# Recognition of CutA by a nanobody

The target was the divalent-cation tolerance protein CutA from a candidate division WOR-3 bacterium.

Target sequence: MEENIILIICTFPDKDSALKVSKFLIQNKLAACVNIFPCESFFYWENKLSEEKEYIAFIKTREKLFEKVKKEIEKIHPYSIPEIISFKISNVNEKYFEWVLRETKEVNI

Starting nanobody sequence: QVQLQESGGGLVQPGGSLRLSCAASGSPISKYVSGWYRQPPGKQREWVATINQDGYTVYADSVKGRFAISRDNAKNTVYLQMNDLKPEDTAVYYCNAVEFRVTSWGQGTQVTVSS

Here is the predicted structure of the unmutated complex.
């Protein structure tokens, strides 16, 4: 059976919320690694241009864990409609791939 | 647009308790993710606690076990119960409400913990 890994992108209003969610995911083996960096975001909401300073998290985990990761983030995320999107990782070096699998829960059911 | 008004701050001795209130108007508070933040003197605003639309709560490590966030939809109000207060809890406390990823802030209430 072939496992796939994904990159999940999730944004946060502040560093504290990004760190809290990231540590939770790592400690519960729902993600192998999370990178966090600041970003500036621009979007329309209610016909008004919004400009926000945010933090973006790059979360590396198993594809089969996406639904669990999504549900856990939605419980604790400070946004009412959080950004939780994923990209399938097309290519990865073998040792890193194996490490991601070792550090995350296997989905059996 | 939701408008938020904090109340319940004040001066308290270490070990004491306070309950902060965040009264919402203009929109039902139940449709938002609500939170409490604080700004200690000379420091940046920091997150304290969050309650989502489903009632799940999460806390900063520094307040876990001492503070409790709650929401009363009938009163359109979010609360922060603060127990076992310490001098480092001294700050202006702000509530917020987030729809989508757009934040509305209250004006803040001062909490001072000193002997």
């Amino acid at each position: 059976m072939e496992e796939n890994i994904i990159l999940i992108i999730c944004t946060f209003p502040d560093k504290d919320s990004a760190l809290k969610v990231s540590k939770f995911l790592i400690q519960n083996k729902l993600a192998a690694c999370v990178n966090i960096f600041p970003c500036e975001s621009f979007f329309y909401w209610e016909n008004k241009l919004s400009e926000e300073k945010e933090y973006i998290a790059f979360i590396k985990t198993r594809e089969k864990l996406f639904e669990k990761v999504k549900k856990e983030i939605e419980k604790i995320h400070p946004y009412s409609i959080p950004e939780i999107i994923s990209f399938k990782i097309s290519n990865v070096n073998e040792k890193y791939f194996e490490w991601v699998l070792r550090e995350t829960k296997e989905v059996n059911i | 647009q939701v408008q938020l008004q904090e109340s319940g701050g004040g001066l308290v001795q270490p070990g004491g308790s306070l309950r902060l209130s965040c009264a919402a108007s203009g929109s039902p508070i139940s449709k938002y993710v609500s939170g409490w933040y604080r700004q200690p003197p000379g420091k940046q605003r920091e997150w304290v606690a969050t309650i989502n639309q489903d009632g799940y709560t999460v806390y900063a490590d520094s307040v876990k076990g001492r503070f409790a966030i709650s929401r009363d939809n009938a009163k359109n109000t979010v609360y922060l119960q603060m127990n076992d207060l310490k001098p480092e809890d001294t700050a202006v406390y702000y509530c917020n409400a987030v729809e989508f990823r757009v934040t509305s802030w209250g004006q803040g209430t001062q909490v001072t913990v000193s002997s």

All structures and binding effects described here were predicted by computer rather than measured.

## CDR1 and CDR2 along target residues 74 to 80

The first design changed the binder's Val33 to Glu and Tyr56 to Phe (numbering is sequential along each chain, not by an antibody scheme). Val33, in CDR1, had rested against the target's Pro78, Tyr79 and Ser80, and Tyr56, in CDR2, against its Lys75. Relative to the parent, meaning the best design so far, the pair made the nanobody a far poorer predicted binder. No reliable complex emerged. Burying a carboxylate against proline and tyrosine rings was a plausible cost, though the lost hydroxyl at position 56 may also have mattered.

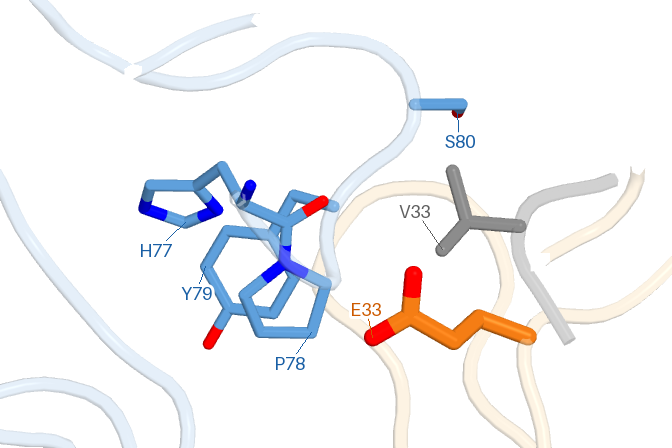
Val33 to Glu, with the old side chain in gray, the new one in orange and target residues His77 to Ser80 in blue. Dashes in these pictures mark polar contacts in a single prediction; the text follows the consensus of the predictions, so the two can differ.

The next design changed Asn52 to Gln and Val58 to Ile, both in CDR2. Asn52 had hydrogen-bonded to the target backbone at Glu74 and Lys75, while Val58 had touched the target's Ile76. With these substitutions, the complex was predicted to be weaker. Its geometry was uncertain, but the longer amide may have overshot its backbone partners.

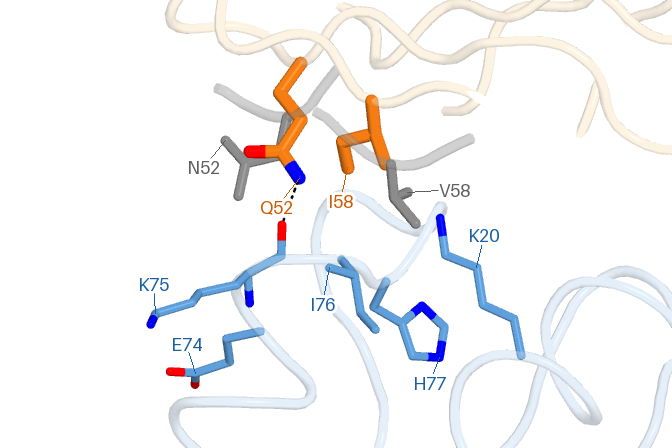
Asn52 to Gln and Val58 to Ile, with target Lys20, Glu74, Lys75 and Ile76.

## The aromatic contacts and their neighbours

In CDR3, Val98 was changed to Thr and Phe100 to Leu. Val98 had touched the target's Tyr79. Phe100 had nestled against the target's Phe43, Trp45 and Ile81, its backbone hydrogen-bonding to Ser80 and Ile81. Predicted binding worsened sharply, and no dependable structure was obtained. Leucine probably could not replace a flat ring among aromatic neighbours, and threonine brought polarity to a nonpolar contact.

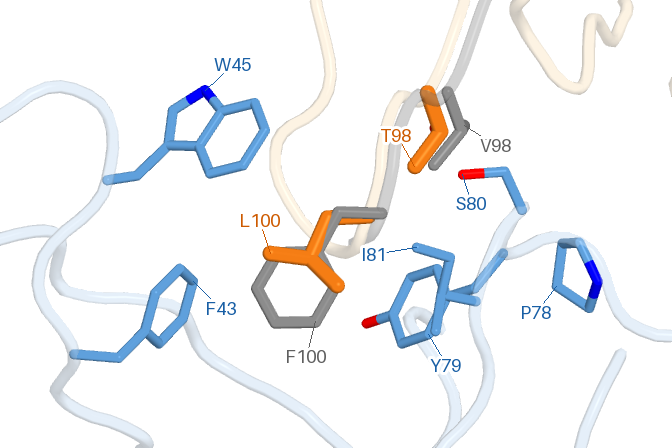
Val98 to Thr and Phe100 to Leu, with target Phe43, Trp45, Tyr79 and Ile81.

Another design altered the same contacts, changing Val98 to Leu and Phe100 to Met. Binding was expected to fall far below that of the parent. The nanobody could not be placed with confidence. Since both new residues were hydrophobic, the result suggested that shape or aromatic character counted here as well.

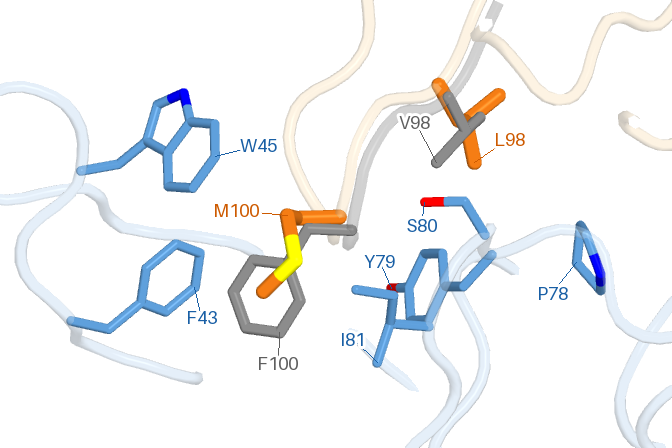
Val98 to Leu and Phe100 to Met, with target Phe43, Trp45, Tyr79 and Ile81.

Val33 to Tyr and Phe100 to Trp enlarged the binder residues lying against the target's Pro78 loop and its Phe43 and Trp45, respectively. Together they made the nanobody a much poorer predicted binder than the parent. Either ring may have been too bulky for its site, but there was no trustworthy structure to show which.

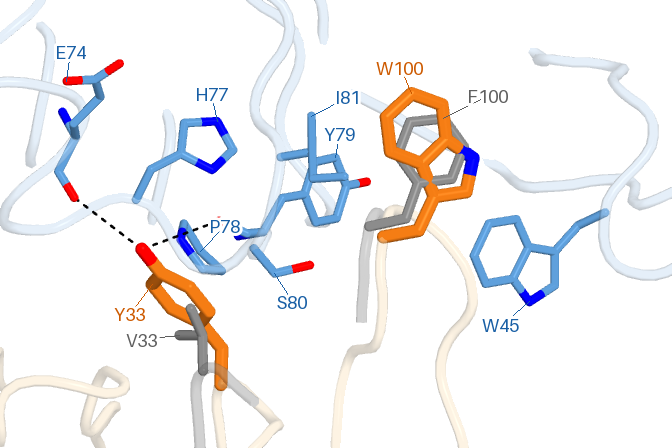
Val33 to Tyr and Phe100 to Trp, with target Trp45 and Pro78 to Ile81.

The binder's Tyr56, which had lain against the target's Lys75, was then changed to Lys on its own. The complex was predicted to be much weaker, with no well-defined binding mode. The likely reason was that a ring able to cover the hydrocarbon stem of Lys75 had given way to a flexible chain carrying the same positive charge.

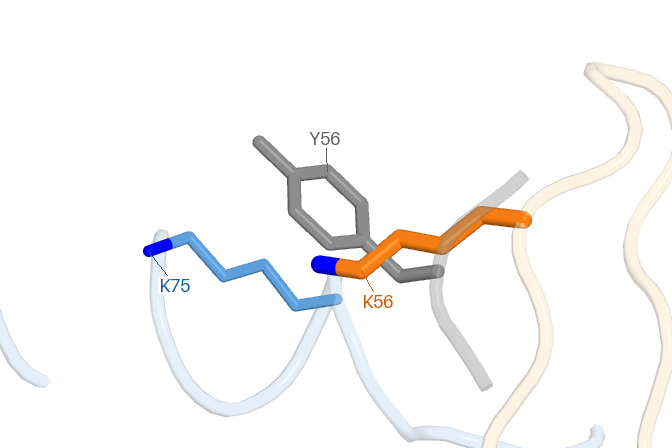
Tyr56 to Lys beside target Lys75.

Arg101 to Phe was combined with Val102 to Ile in CDR3. Arg101 had formed a salt bridge with the target's Glu54, hydrogen-bonded to its Ser41 and leaned on its Phe43 and Tyr79. Val102 had touched the target's Phe43 and Trp45. Computed binding worsened greatly, leaving the new contacts undetermined. Phenylalanine could supply neither of arginine's polar interactions, which made it the likelier cause.

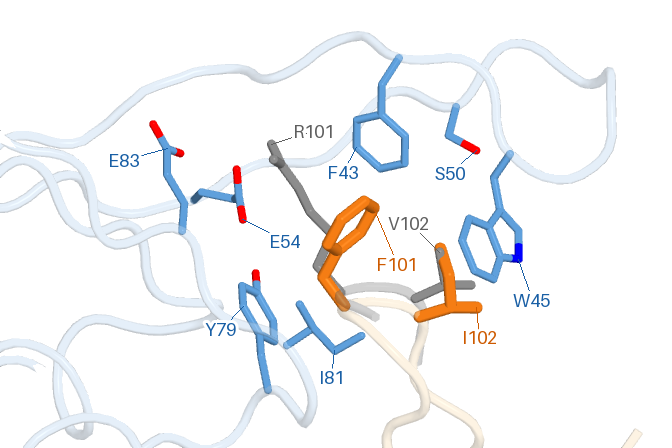
Arg101 to Phe and Val102 to Ile, with target Phe43, Trp45, Glu54 and Tyr79.

The following design changed Gln53 to Met in CDR2 and Glu99 to Arg in CDR3. Gln53 had touched the target's Ser80, and Glu99 had lain on its Trp45, near the like charge of its Glu46. Binding was expected to decrease relative to the parent. No reliable structure explained why. Any benefit from reversing the charge was apparently outweighed by a poor fit of arginine, methionine or both.

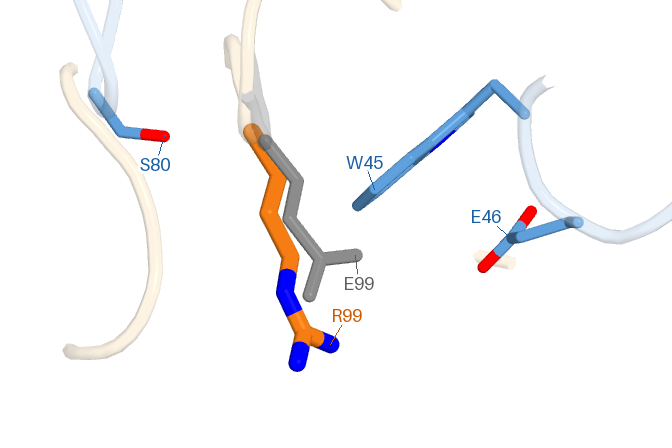
Glu99 to Arg, with target Trp45, Glu46 and Ser80.

## CDR3 between the target's Trp45 and Tyr79

With the starting sequence still the parent, Val98 was changed to Arg and Val102 to Ile. The first valine had touched the target's Tyr79, and the second its Phe43 and Trp45. The pair made the nanobody a better predicted binder, and this design became the parent.

Arg98 reached beyond the target's Tyr79 to Pro13 and Pro78, while Ile102 kept valine's aromatic partners. In the framework, Tyr37 gained packing against the target's Asp14, and the Trp47 backbone bonded to its Asp16, although Phe100 lost its backbone bond to the target's Ile81. Arginine's long side chain probably helped by covering more surface, but neither substitution was tested alone.

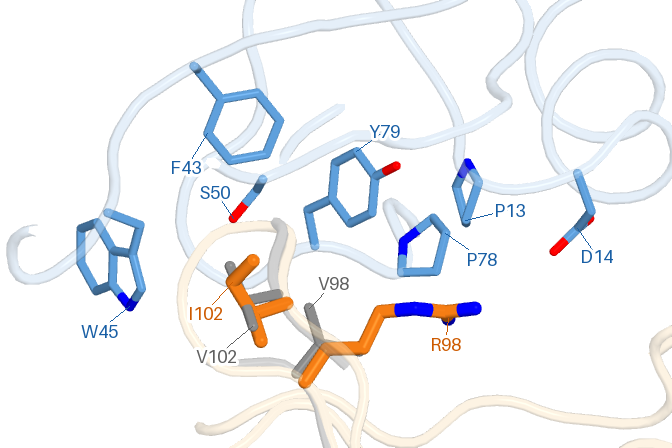
Val98 to Arg and Val102 to Ile, with target Pro13, Phe43, Trp45, Pro78 and Tyr79.

Arg98 to Thr and Ile102 to Val then shortened both side chains at those same contacts. The modelled complex was far weaker than the parent's. Thr98 reached only the target's Tyr79 and Val102 only its Trp45, and the framework lost its bonds to the target's Asp14 and Asp16. This suggested that reach at one or both positions helped seat the wider interface.

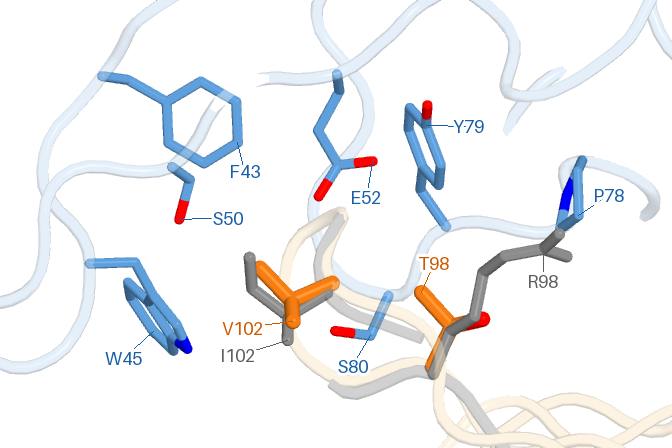
Arg98 to Thr and Ile102 to Val, with target Phe43, Trp45, Pro78 and Tyr79.

The next design changed Tyr56 to Glu and Glu99 to Leu. In this parent, Tyr56 had covered the target's Lys75 and Ile76, and Glu99 its Trp45. Predicted binding worsened. Leu99 stayed on Trp45, but Glu56 touched only Lys75, and packing was lost between binder Tyr37 and target Asp14 and between binder Val58 and target Lys20. An opposite charge beside Lys75 seemed a poor exchange for the ring, though the two substitutions were not separated.

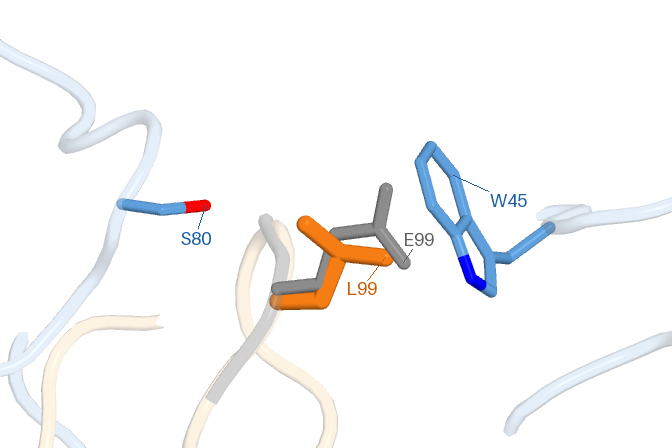
Glu99 to Leu, with target Trp45 and Ser80.

Arg98 to Gln and Phe100 to Leu replaced the binder residue spanning the target's Pro13, Pro78 and Tyr79 and the ring against its Phe43, Trp45 and Ile81. Binding was expected to drop steeply from the parent's level. No convincing arrangement was found, but both replacements were smaller and may have left those surfaces poorly covered.

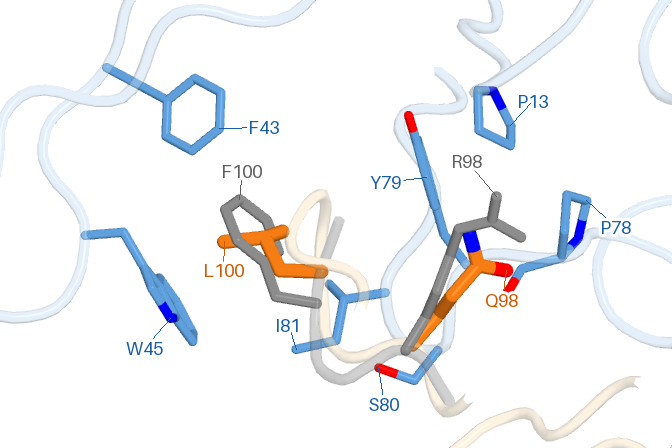
Arg98 to Gln and Phe100 to Leu, with target Pro13, Phe43, Trp45 and Tyr79.

Arg98 to Thr was next paired with Glu99 to Gly, altering the binder's contacts with the target's prolines and with its Trp45. The pair made the nanobody a far poorer predicted binder, and its position on CutA was unresolved. Besides giving up side-chain surface, the design may have let the loop beside Phe100 move too freely, as glycine often does.

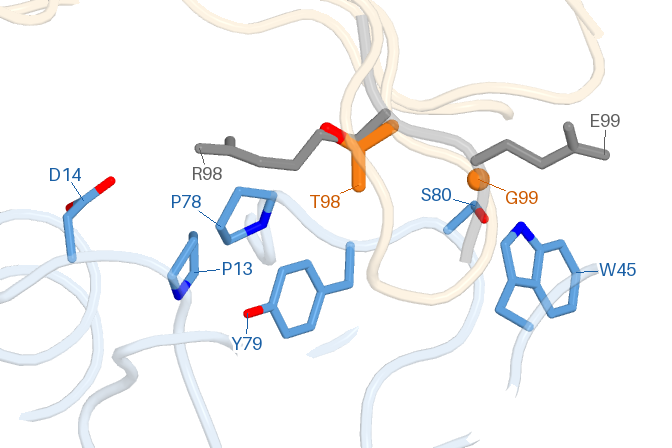
Arg98 to Thr and Glu99 to Gly, with target Pro13, Trp45, Pro78 and Tyr79.

Another design changed both Val58 and Phe100 to Met. Val58 had touched the target's Lys20 and Ile76, and Phe100 its Phe43, Trp45 and Ile81. The complex was predicted to be much weaker. Met58 retained valine's partners, whereas Met100 lost Phe43 despite keeping its backbone bonds to the target's Ser80. This pointed to the missing contact between aromatic rings, without excluding a cost at position 58.

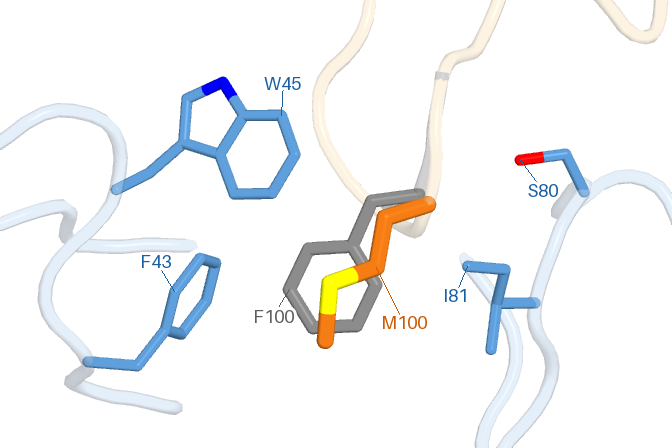
Phe100 to Met, with target Phe43, Trp45, Ser80 and Ile81.

## CDR2 and the target backbone around His77

Thr50, a CDR2 residue that had only grazed the target's Pro78, was changed to Gln. Predicted binding improved, and the substitution was carried forward.

Gln50 hydrogen-bonded to the target's Lys20 and to its backbone at Ile76 and His77, where a helix gave way to a loop. The binder's Gln53 also gained a bond to the backbone of target Ser80, while the framework lost its packing on target Asp14 and its contacts with Asp16. Helix ends often expose unpaired backbone groups, and glutamine probably had the length to reach them where threonine did not.

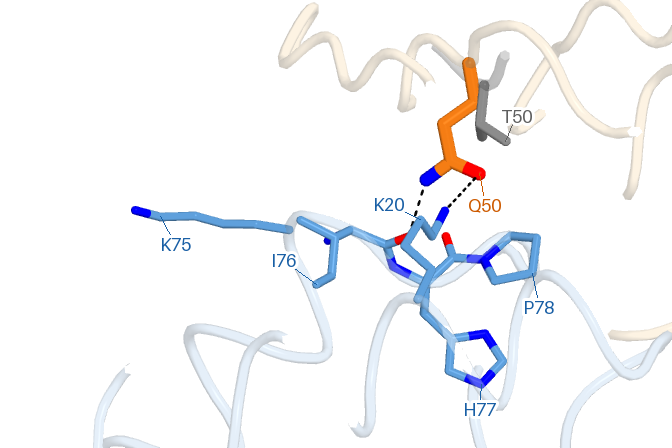
Thr50 to Gln, with target Lys20, Ile76, His77 and Pro78.

In the new parent, Asn52 bonded to the target backbone at Lys75, and the next design changed it to Arg. Binding was expected to stay about level, so Asn52 was retained. Arg52 bonded instead to the target backbone at Glu74, His77 and Tyr79, and binder Tyr37 regained its packing on target Asp14. However, the binder's Val33 lost contact with Tyr79 and its Gln53 lost the bond to target Ser80, so gains and losses apparently cancelled.

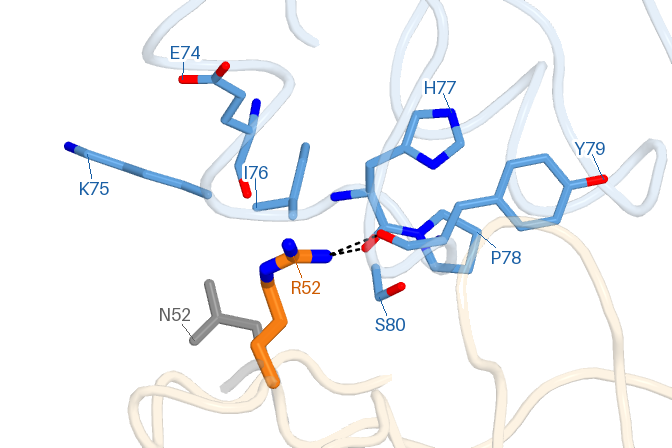
Asn52 to Arg, with target residues Glu74 to Ser80.

## Contacts around the target's Trp45 and Ile76

The binder's Glu99, still on the target's Trp45 and close to its Glu46, was changed to Asn. This gave a roughly equivalent predicted binder, and the parent was kept. Asn99 hydrogen-bonded to the target's Ser80 but no longer lay on Trp45, and binder Gln50 gained contact with target Pro78. The lost packing may have offset the new contacts and the relief of charge repulsion.

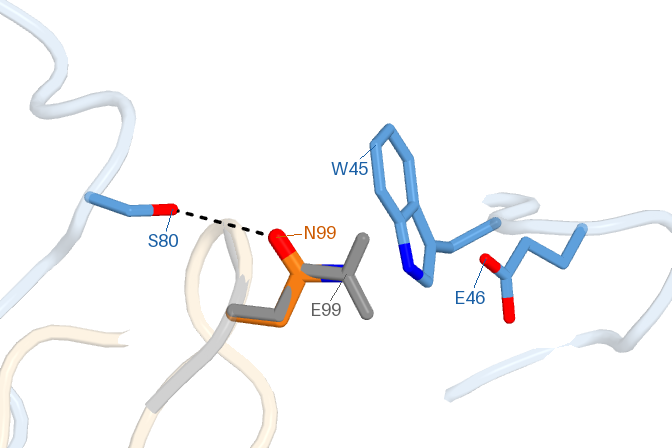
Glu99 to Asn, with target Trp45, Glu46 and Ser80.

Arg98 to Leu was combined with Phe100 to Trp. By now Arg98 formed a salt bridge with the target's Asp14 as well as covering its Pro13, Pro78 and Tyr79, and Phe100 remained against its Phe43, Trp45 and Ile81. The computed complex was far weaker and had no dependable geometry. Leucine could not form the salt bridge, and tryptophan may have crowded a site that suited phenylalanine.

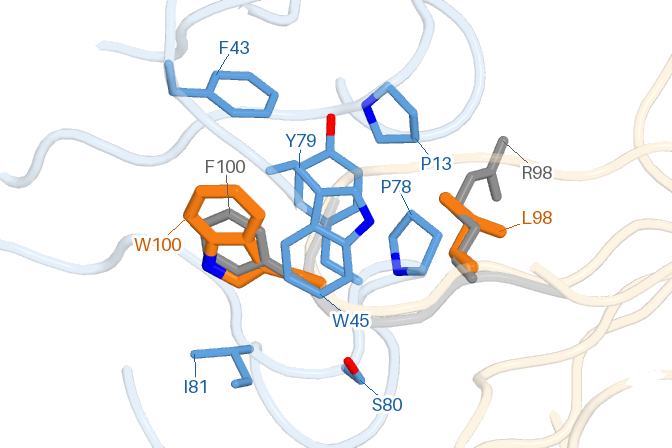
Arg98 to Leu and Phe100 to Trp, with target Pro13, Phe43, Trp45 and Tyr79.

Val58 to Ile and Glu99 to Leu changed the binder residues resting on the target's Ile76 and Trp45, respectively. Predicted binding improved, and both substitutions were kept.

Each new side chain retained its packing partner. Ile58 offered Ile76 slightly more nonpolar surface, and Leu99 covered Trp45 without placing a negative charge near the target's Glu46. Either or both could have accounted for the gain. Each had appeared earlier in a poorer design, suggesting that the accompanying Gln52 and Glu56 had been the liabilities there, although the parents also differed.

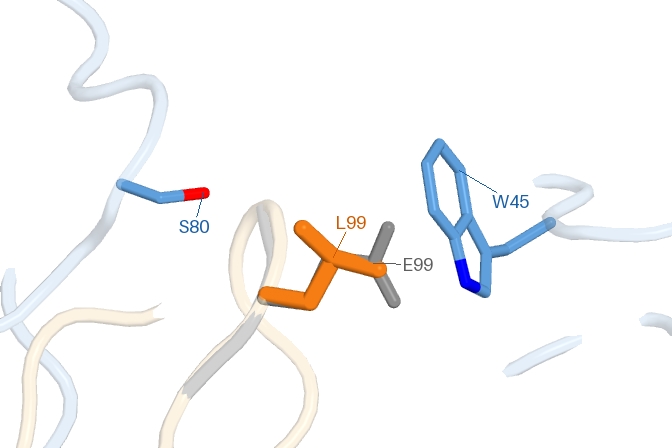
Glu99 to Leu, with target Trp45 and Ser80.

## The interface as a whole

That design was the best overall, with a confidently modelled interface and far better predicted binding than the starting nanobody. It carried Thr50 to Gln, Val58 to Ile, Val98 to Arg, Glu99 to Leu and Val102 to Ile.

Final nanobody sequence: QVQLQESGGGLVQPGGSLRLSCAASGSPISKYVSGWYRQPPGKQREWVAQINQDGYTIYADSVKGRFAISRDNAKNTVYLQMNDLKPEDTAVYYCNARLFRITSWGQGTQVTVSS

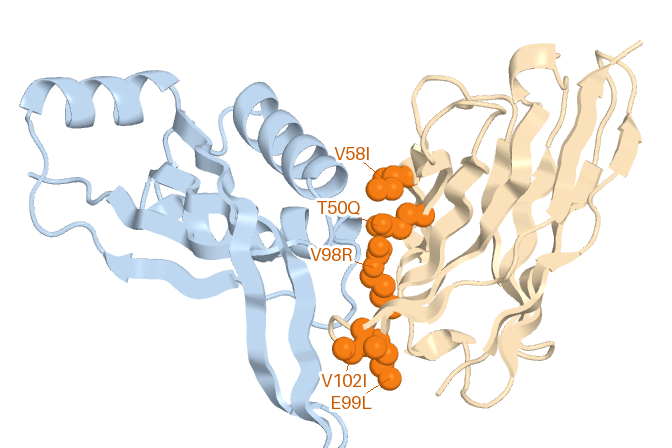
The whole final complex, with the target in pale blue, the binder in pale orange and the side chains that differ from the start as orange spheres.

The predictions favored a CDR3 fitted closely to the target's Phe43, Trp45 and Tyr79. At its centre, Phe100 supplied a ring and backbone bonds to the target's Ser80, with aliphatic Leu99 and Ile102 on either side. Arg98 and Arg101 each combined packing against target rings with a salt bridge, to the target's Asp14 and Glu54 respectively.

Along target residues 74 to 80, the predictions favored a small nonpolar side chain at binder position 33, an aromatic ring at 56 and a branched aliphatic residue at 58. Positions 50, 52 and 53 suited polar groups able to reach the target backbone, with Gln50 the only gain traced to a single substitution and Arg about as good as Asn at 52.

The predictions argued against replacing Phe100 with Leu, Met or Trp, shortening Arg98, replacing Arg101 with Phe, putting Gly at 99, adding charge or bulk at 33, and placing either charge at 56. Of these, only Tyr56 to Lys was tested alone, so the other cautions rested on paired substitutions.